Client: What is the target, and where does the antibody sit on it?

Consultant: It is a bacterial YolD-like family protein. The Fv is modelled against a site made of a helix, neighbouring strands and their loops. Every structure and every effect on binding here comes from computation rather than experiment.

Client: The target sequence is: MERPVLSEEQFAEFEFVISSAVSEDMPLFFELYDDGFIREVSGRVVYVDHLRKEFRVKDNRGDTNFVKFADILNVKNAPSG

The starting design is: VH: QVQLQESGPGLVAPSQSLSITCTVSGFSLTSYVVNWVRQPPGKGLEWLGMIFDDGSTDYNSALKSRLSISKDNSKSQVFLKMNSLHTDDTARYYCARLLLIFLRYWGQGTTVTVSS VL: DIVLTQSPASLSASVGETVTITCRASGNIDNVLAWYQQKQGKSPQLLVYYAKILLDGVPSRFSGSGSGTQYSLKINSLQPDDFGSYYCQHEYSNTITFGGGTKLEIK

Here is the predicted structure of the unmutated complex.
Amino acid sequence: MERPVLSEEQFAEFEFVISSAVSEDMPLFFELYDDGFIREVSGRVVYVDHLRKEFRVKDNRGDTNFVKFADILNVKNAPSG
Amino acid sequence: QVQLQESGPGLVAPSQSLSITCTVSGFSLTSYVVNWVRQPPGKGLEWLGMIFDDGSTDYNSALKSRLSISKDNSKSQVFLKMNSLHTDDTARYYCARLLLIFLRYWGQGTTVTVSS
Amino acid sequence: DIVLTQSPASLSASVGETVTITCRASGNIDNVLAWYQQKQGKSPQLLVYYAKILLDGVPSRFSGSGSGTQYSLKINSLQPDDFGSYYCQHEYSNTITFGGGTKLEIK
Repeated sequence: MERPVLSEEQFAEFEFVISSAVSEDMPLFFELYDDGFIREVSGRVVYVDHLRKEFRVKDNRGDTNFVKFADILNVKNAPSG
Repeated sequence: QVQLQESGPGLVAPSQSLSITCTVSGFSLTSYVVNWVRQPPGKGLEWLGMIFDDGSTDYNSALKSRLSISKDNSKSQVFLKMNSLHTDDTARYYCARLLLIFLRYWGQGTTVTVSS
Repeated sequence: DIVLTQSPASLSASVGETVTITCRASGNIDNVLAWYQQKQGKSPQLLVYYAKILLDGVPSRFSGSGSGTQYSLKINSLQPDDFGSYYCQHEYSNTITFGGGTKLEIK
């Protein structure tokens, strides 16, 4: 698949979901563009780097994932467990 | 419940080193970023540095040559070390946990007085 | 590096008044700004993040506003519990910067 271009409205929705989840210390589910494919990451946002435009996300395995703003296709609250 | 608690020496002589321990509970140090902030008496807040979930660190550039932040994930402890103390280093020292880039949870702080 | 300049440095006000505290950044910070309240003898507490979003549990009489380089915290109808010091904060390149603070005292 080609890299989709997200609207400003979609980014605003993502920012709201992320901010709300971080405020409540809740995990998130990300769908990411990865070289023509969709990759999934589930975890907690531990930091945001506004210079590099990426989130630091700690997943359920304990691994750190660097999630680029531009790669986010969708984000929502992750189910518990 | 997220809690942080600082423990330090109270009184330290000039030119010596400062060591403060932040003991955390309610979260894992392998999943969150912890910061150190100080406040001299009657003055504002000064950020000292942070230690990331993976153990990497960043420091206030003005103090970097004198600072070291480390942690022991298994003991839930974060450590601040500052060398070559001066009376201007007298302050209340806080540890705090990030939520994104914002300091959501703070310890009570511990006062360190640098005096001969 | 970004410098945050708060004004006024100190302010006296009465219960029931409305006050505004400002934070000016030396360059555009794109709403990457937080406000903290610190009551005397206590640790700072986060009030507002991303310039305008209130942390859950913060009274609605607090509001944040601004854009670019100019930001404000407004407190409507001051309560006795609102007196203390207020700090703005920015983050860039893994570096956290605080404003110099504004001390809000009872008149």

How do we refer to their residues?

Consultant: Numbering is sequential along each chain. Binder residues always carry VH or VL, and the others belong to the target. Each variant is compared with the baseline, the best design so far.

Client: VH Asp54, in CDR-H2, forms a salt bridge with Arg56. What does VH D54K do?

Consultant: Predicted binding is weaker, so the baseline stays. No reliable pose emerges, but lysine probably turns attraction to Arg56 into repulsion.

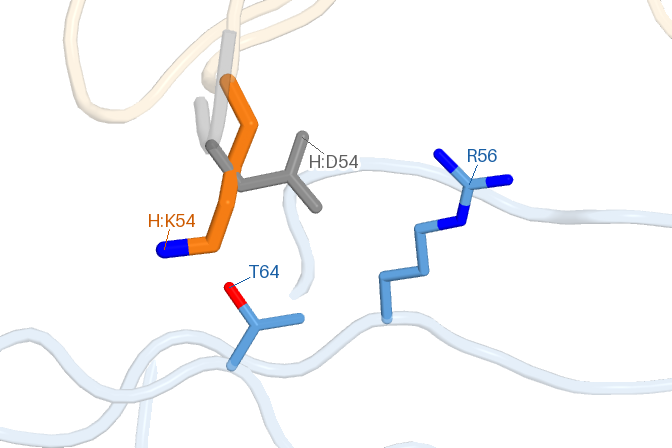
VH D54K near Arg56 and Thr64, with the old side chain gray, the new one orange and target residues blue. Here and below, any dashes link polar atoms that lie close in one sampled model; the discussion ignores those that don't recur across predictions.

Client: What about VH I101V with VL I53R? VH Ile101 rests against Tyr47 and Val48, while VL Ile53 only grazes Ser19.

Consultant: This is a better predicted binder, and both mutations are kept. VH Val101 retains those contacts and adds His50. VL Arg53 lies against Phe16 and Ser19, hydrogen bonding to Ser19 and the Glu15 backbone. Either a closer fit or the new polar bonds could be responsible.

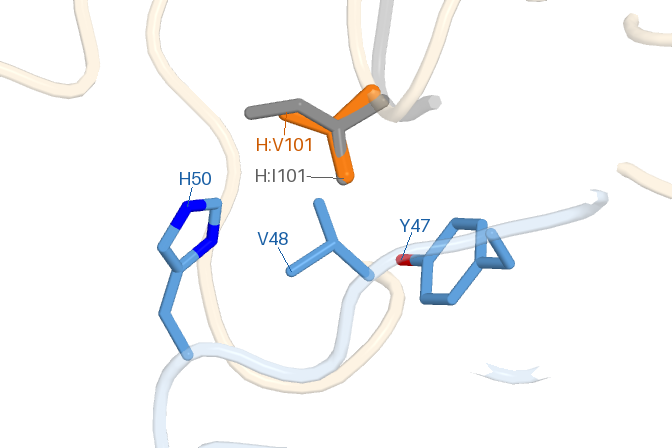
VH I101V beside Tyr47, Val48 and His50.

Client: VH Tyr105, in CDR-H3, just brushes Ser23. How does VH Y105L fare?

Consultant: Predicted binding is stronger, and the mutation joins the baseline. The leucine has no consistent contact with the target, so contacts do not explain the gain.

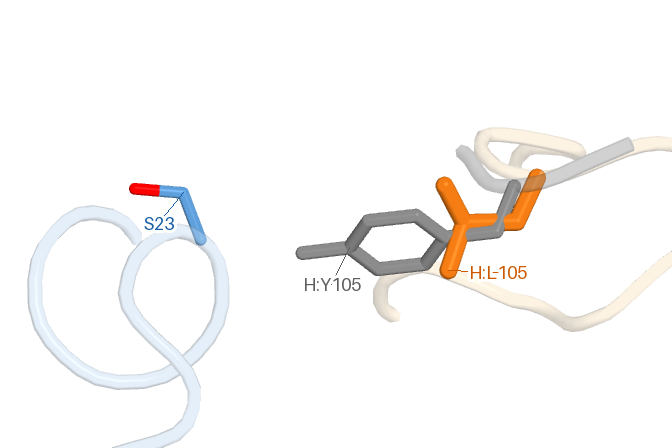
VH Y105L near Ser23.

Client: And VH V101G with VH R104P? The valine touches Tyr47, Val48 and His50, and the arginine hydrogen bonds to the Ser23 backbone.

Consultant: That makes a far poorer predicted binder, and neither is kept. Glycine only skims Val48 and His50, and proline loses the hydrogen bond. Among other shifts, VH Asp53 loses its salt bridge to Arg56, while VL Asp30 gains one to Lys53. Lost packing and an altered loop shape may both contribute.

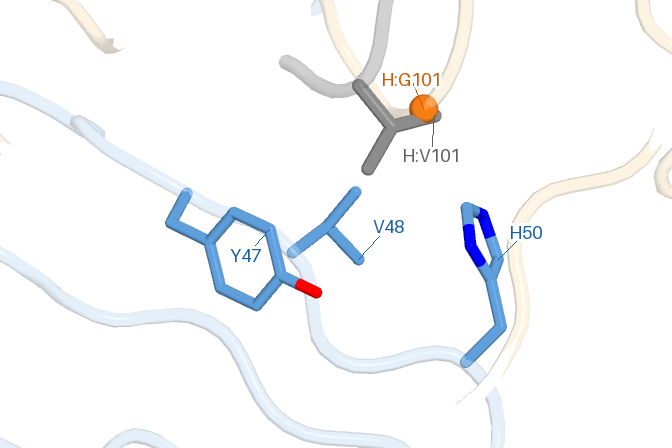
VH V101G with Tyr47, Val48 and His50.

Client: VL Asn94, in CDR-L3, touches Tyr47 and hydrogen bonds to it. What happens with VL N94H?

Consultant: Predicted binding strengthens, giving a new baseline. Histidine still packs against Tyr47, with a hydrogen bond now involving backbone. VL Glu91 gains packing on Tyr47 but loses a hydrogen bond to His50, and VH Val33 and VH Met50 leave Tyr47. Perhaps a ring suits the tyrosine better than an amide does.

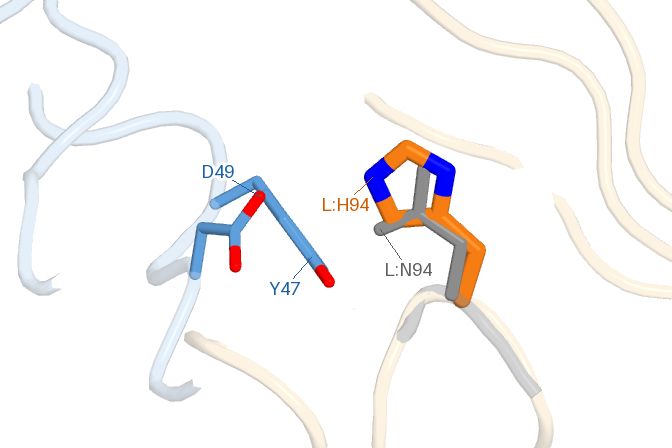
VL N94H near Tyr47 and Asp49.

Client: VH V101I restores the starting residue where valine meets Tyr47, Val48 and His50. What follows?

Consultant: Predicted binding is much weaker, so valine stays. Isoleucine holds Tyr47 and Val48 but loses His50. This isolates the valine's value in the current baseline and suggests that one extra carbon spoils the fit.

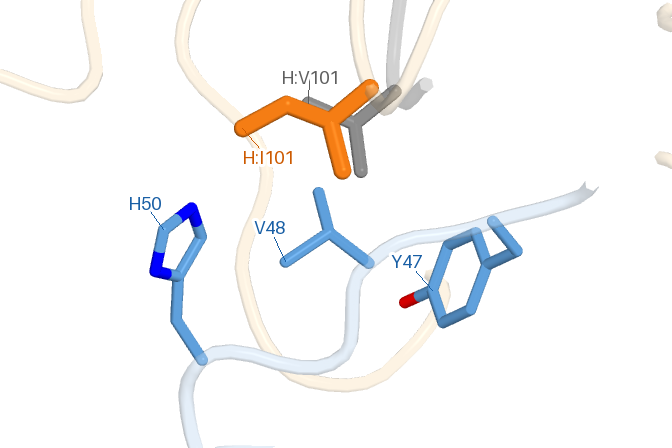
VH V101I beside Tyr47, Val48 and His50.

Client: How about VH D54L with VH L100S? The aspartate pairs with Arg56, and VH Leu100 sits against Val22 and Val48.

Consultant: The variant is a poorer predicted binder and is set aside. The salt bridge disappears, and both new side chains make only glancing contacts. Losing either the charge pair or the hydrophobic cover could account for it.

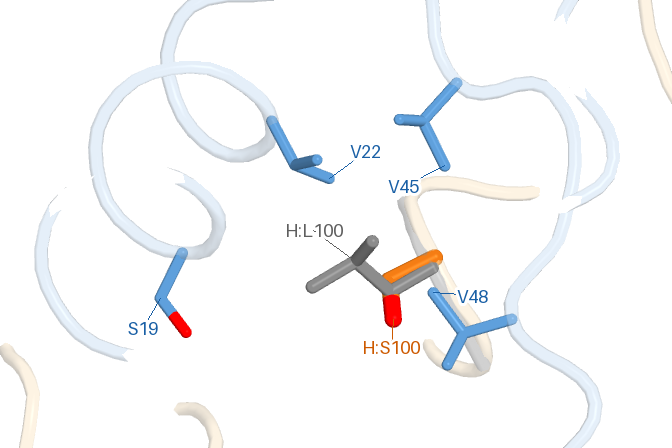
VH L100S among Ser19, Val22, Val45 and Val48.

Client: VH Phe52 lies against Tyr47 and Arg56. What is the effect of VH F52V?

Consultant: Predicted binding is far weaker, so phenylalanine remains. There is no dependable pose to inspect, but valine presumably cannot replace a broad ring against the flat groups of tyrosine and arginine.

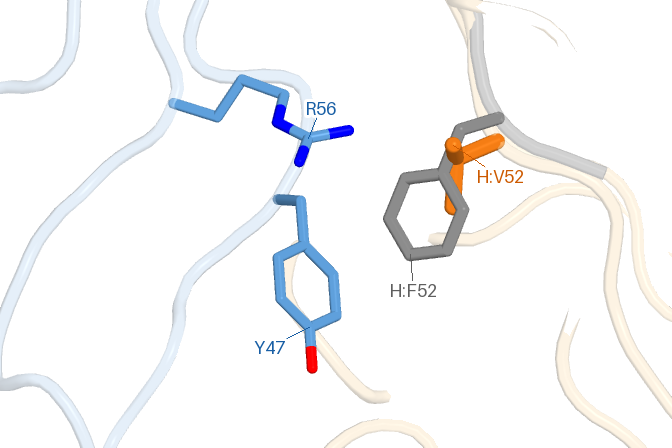
VH F52V with Tyr47 and Arg56.

Client: Take VH R97K with VH L100V. The arginine forms a salt bridge with Asp25, and the leucine covers Val22 and Val48.

Consultant: Together they give a much poorer predicted binder, and the baseline holds. Lysine keeps the bridge, valine keeps both partners, and VH Tyr32 gains contact with Arg44. The contacts offer no clear explanation, though shorter side chains may fit less snugly.

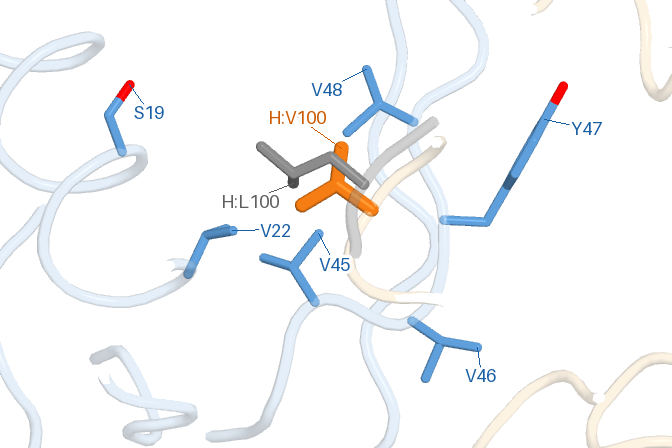
VH L100V near Ser19, Val22, Tyr47 and Val48.

Client: VH Thr30, in CDR-H1, has a backbone hydrogen bond with Lys58. Does VH T30S matter?

Consultant: Predicted binding is essentially unchanged, and threonine stays. Serine makes the same bond, so the methyl group seems to add little.

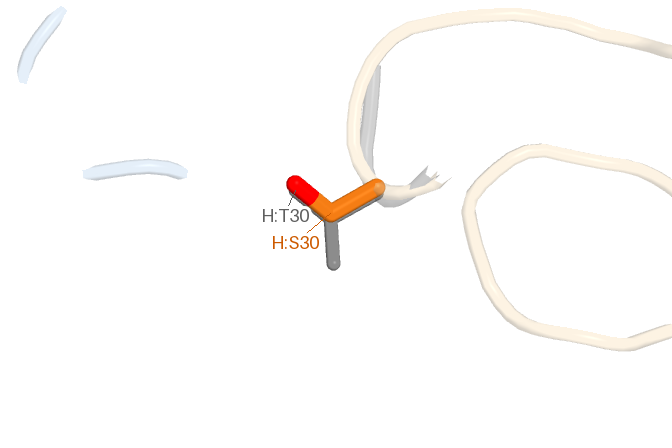
VH T30S, with no target residue close enough to draw.

Client: What does VH V101L do at the valine's contact with Tyr47, Val48 and His50?

Consultant: It leaves predicted binding much weaker and is dropped. The pose is uncertain, but leucine, like isoleucine, may be too large here.

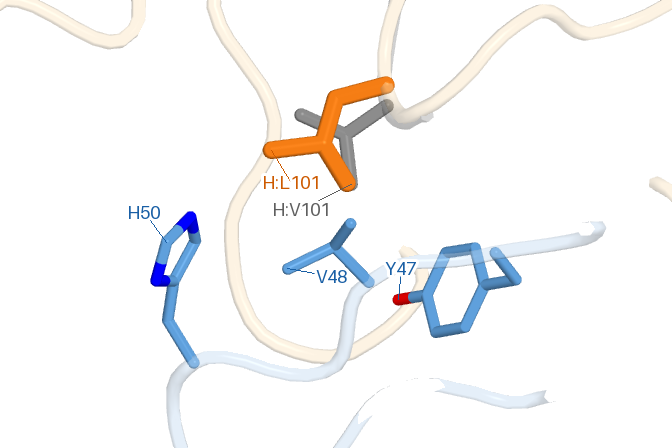
VH V101L beside Tyr47, Val48 and His50.

Client: Suppose VH F52V and VH R97K come together, changing the ring on Tyr47 and Arg56 and the partner of Asp25?

Consultant: The result is a far poorer predicted binder, with no trustworthy pose, and neither is kept. VH F52V already does great harm alone, so the lysine's share is unknown.

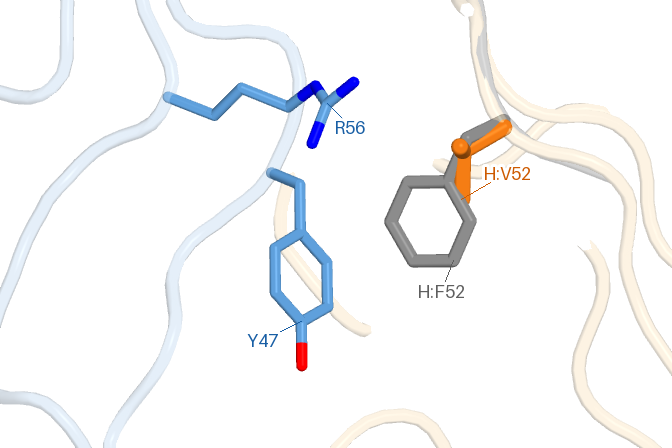
VH F52V laid onto the earlier design's pose, with Tyr47 and Arg56.

Client: What of VL V32I with VL H94R? The valine, in CDR-L1, touches His50, and the histidine packs and hydrogen bonds with Tyr47.

Consultant: Predicted binding is stronger, and both enter the baseline. Isoleucine stays on His50. Arginine packs against Tyr47 without the hydrogen bond and sits near the like-charged Arg56, while VH Leu98 loses Tyr47. Larger side chains may pack more fully, but the contacts neither explain the gain nor separate the mutations.

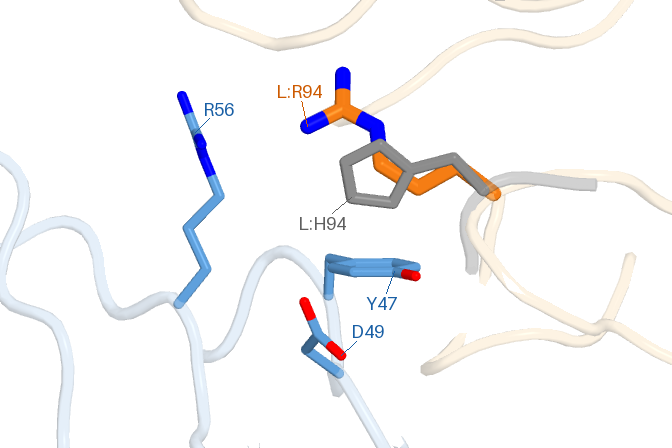
VL H94R near Tyr47, Asp49 and Arg56.

Client: VH Leu99 leans on Val22 and Ser23 in the helix. How does VH L99F compare?

Consultant: It is a better predicted binder and becomes the baseline. Phenylalanine keeps both partners, and VH Leu98 regains Tyr47. The ring probably covers the helix surface more fully.

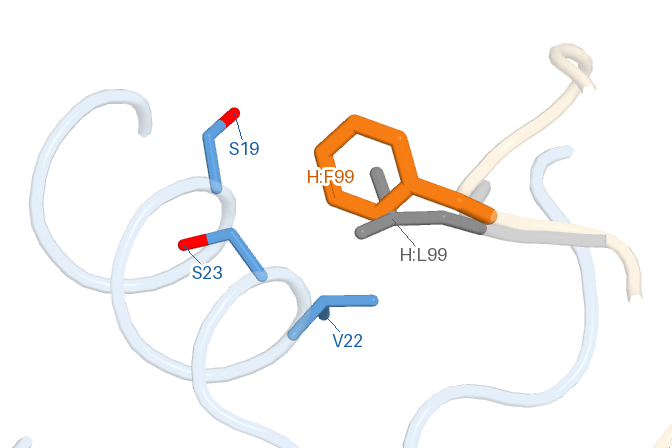
VH L99F with Ser19, Val22 and Ser23.

Client: And VH L98F, where the leucine touches Tyr47?

Consultant: Predicted binding is far weaker, so leucine stays. With no reliable pose, crowding beside Tyr47 is only a plausible guess.

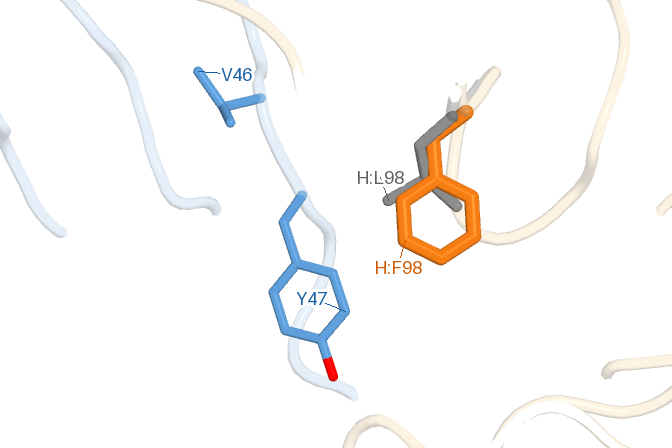
VH L98F laid onto the earlier design's pose, with Val46 and Tyr47.

Client: Which design is best overall?

Consultant: The one carrying VH L99F, I101V and Y105L, with VL V32I, I53R and N94R. Its predicted binding is far stronger than the starting design's, and its interface is modelled with confidence.

Its sequence is: VH: QVQLQESGPGLVAPSQSLSITCTVSGFSLTSYVVNWVRQPPGKGLEWLGMIFDDGSTDYNSALKSRLSISKDNSKSQVFLKMNSLHTDDTARYYCARLFLVFLRLWGQGTTVTVSS VL: DIVLTQSPASLSASVGETVTITCRASGNIDNILAWYQQKQGKSPQLLVYYAKRLLDGVPSRFSGSGSGTQYSLKINSLQPDDFGSYYCQHEYSRTITFGGGTKLEIK

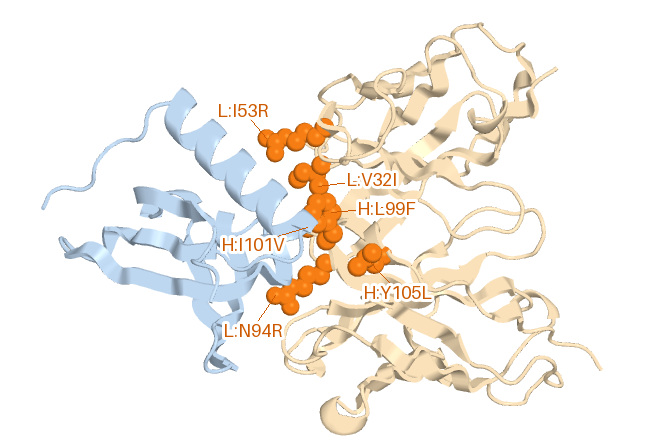
The final complex, with the target pale blue, the binder pale orange and side chains that differ from the start as orange spheres.

Client: So what does this target want from a binder?

Consultant: The predictions favor closely sized hydrophobic side chains around Tyr47, Val48 and His50: an aromatic ring at VH 52, leucine at VH 98 and valine at VH 101. Against the helix they favor phenylalanine at VH 99 and, on evidence from paired mutations, leucine at VH 100 and arginine at VL 53.

Complementary charges surround that core in the final model. VH Asp53 and VH Asp54 meet Arg56, VH Arg97 meets Asp25, and VL Arg53 meets Glu15. The predictions argue against reversing the charge at VH 54, shrinking VH 52, enlarging VH 98, or making VH 101 either larger or as small as glycine.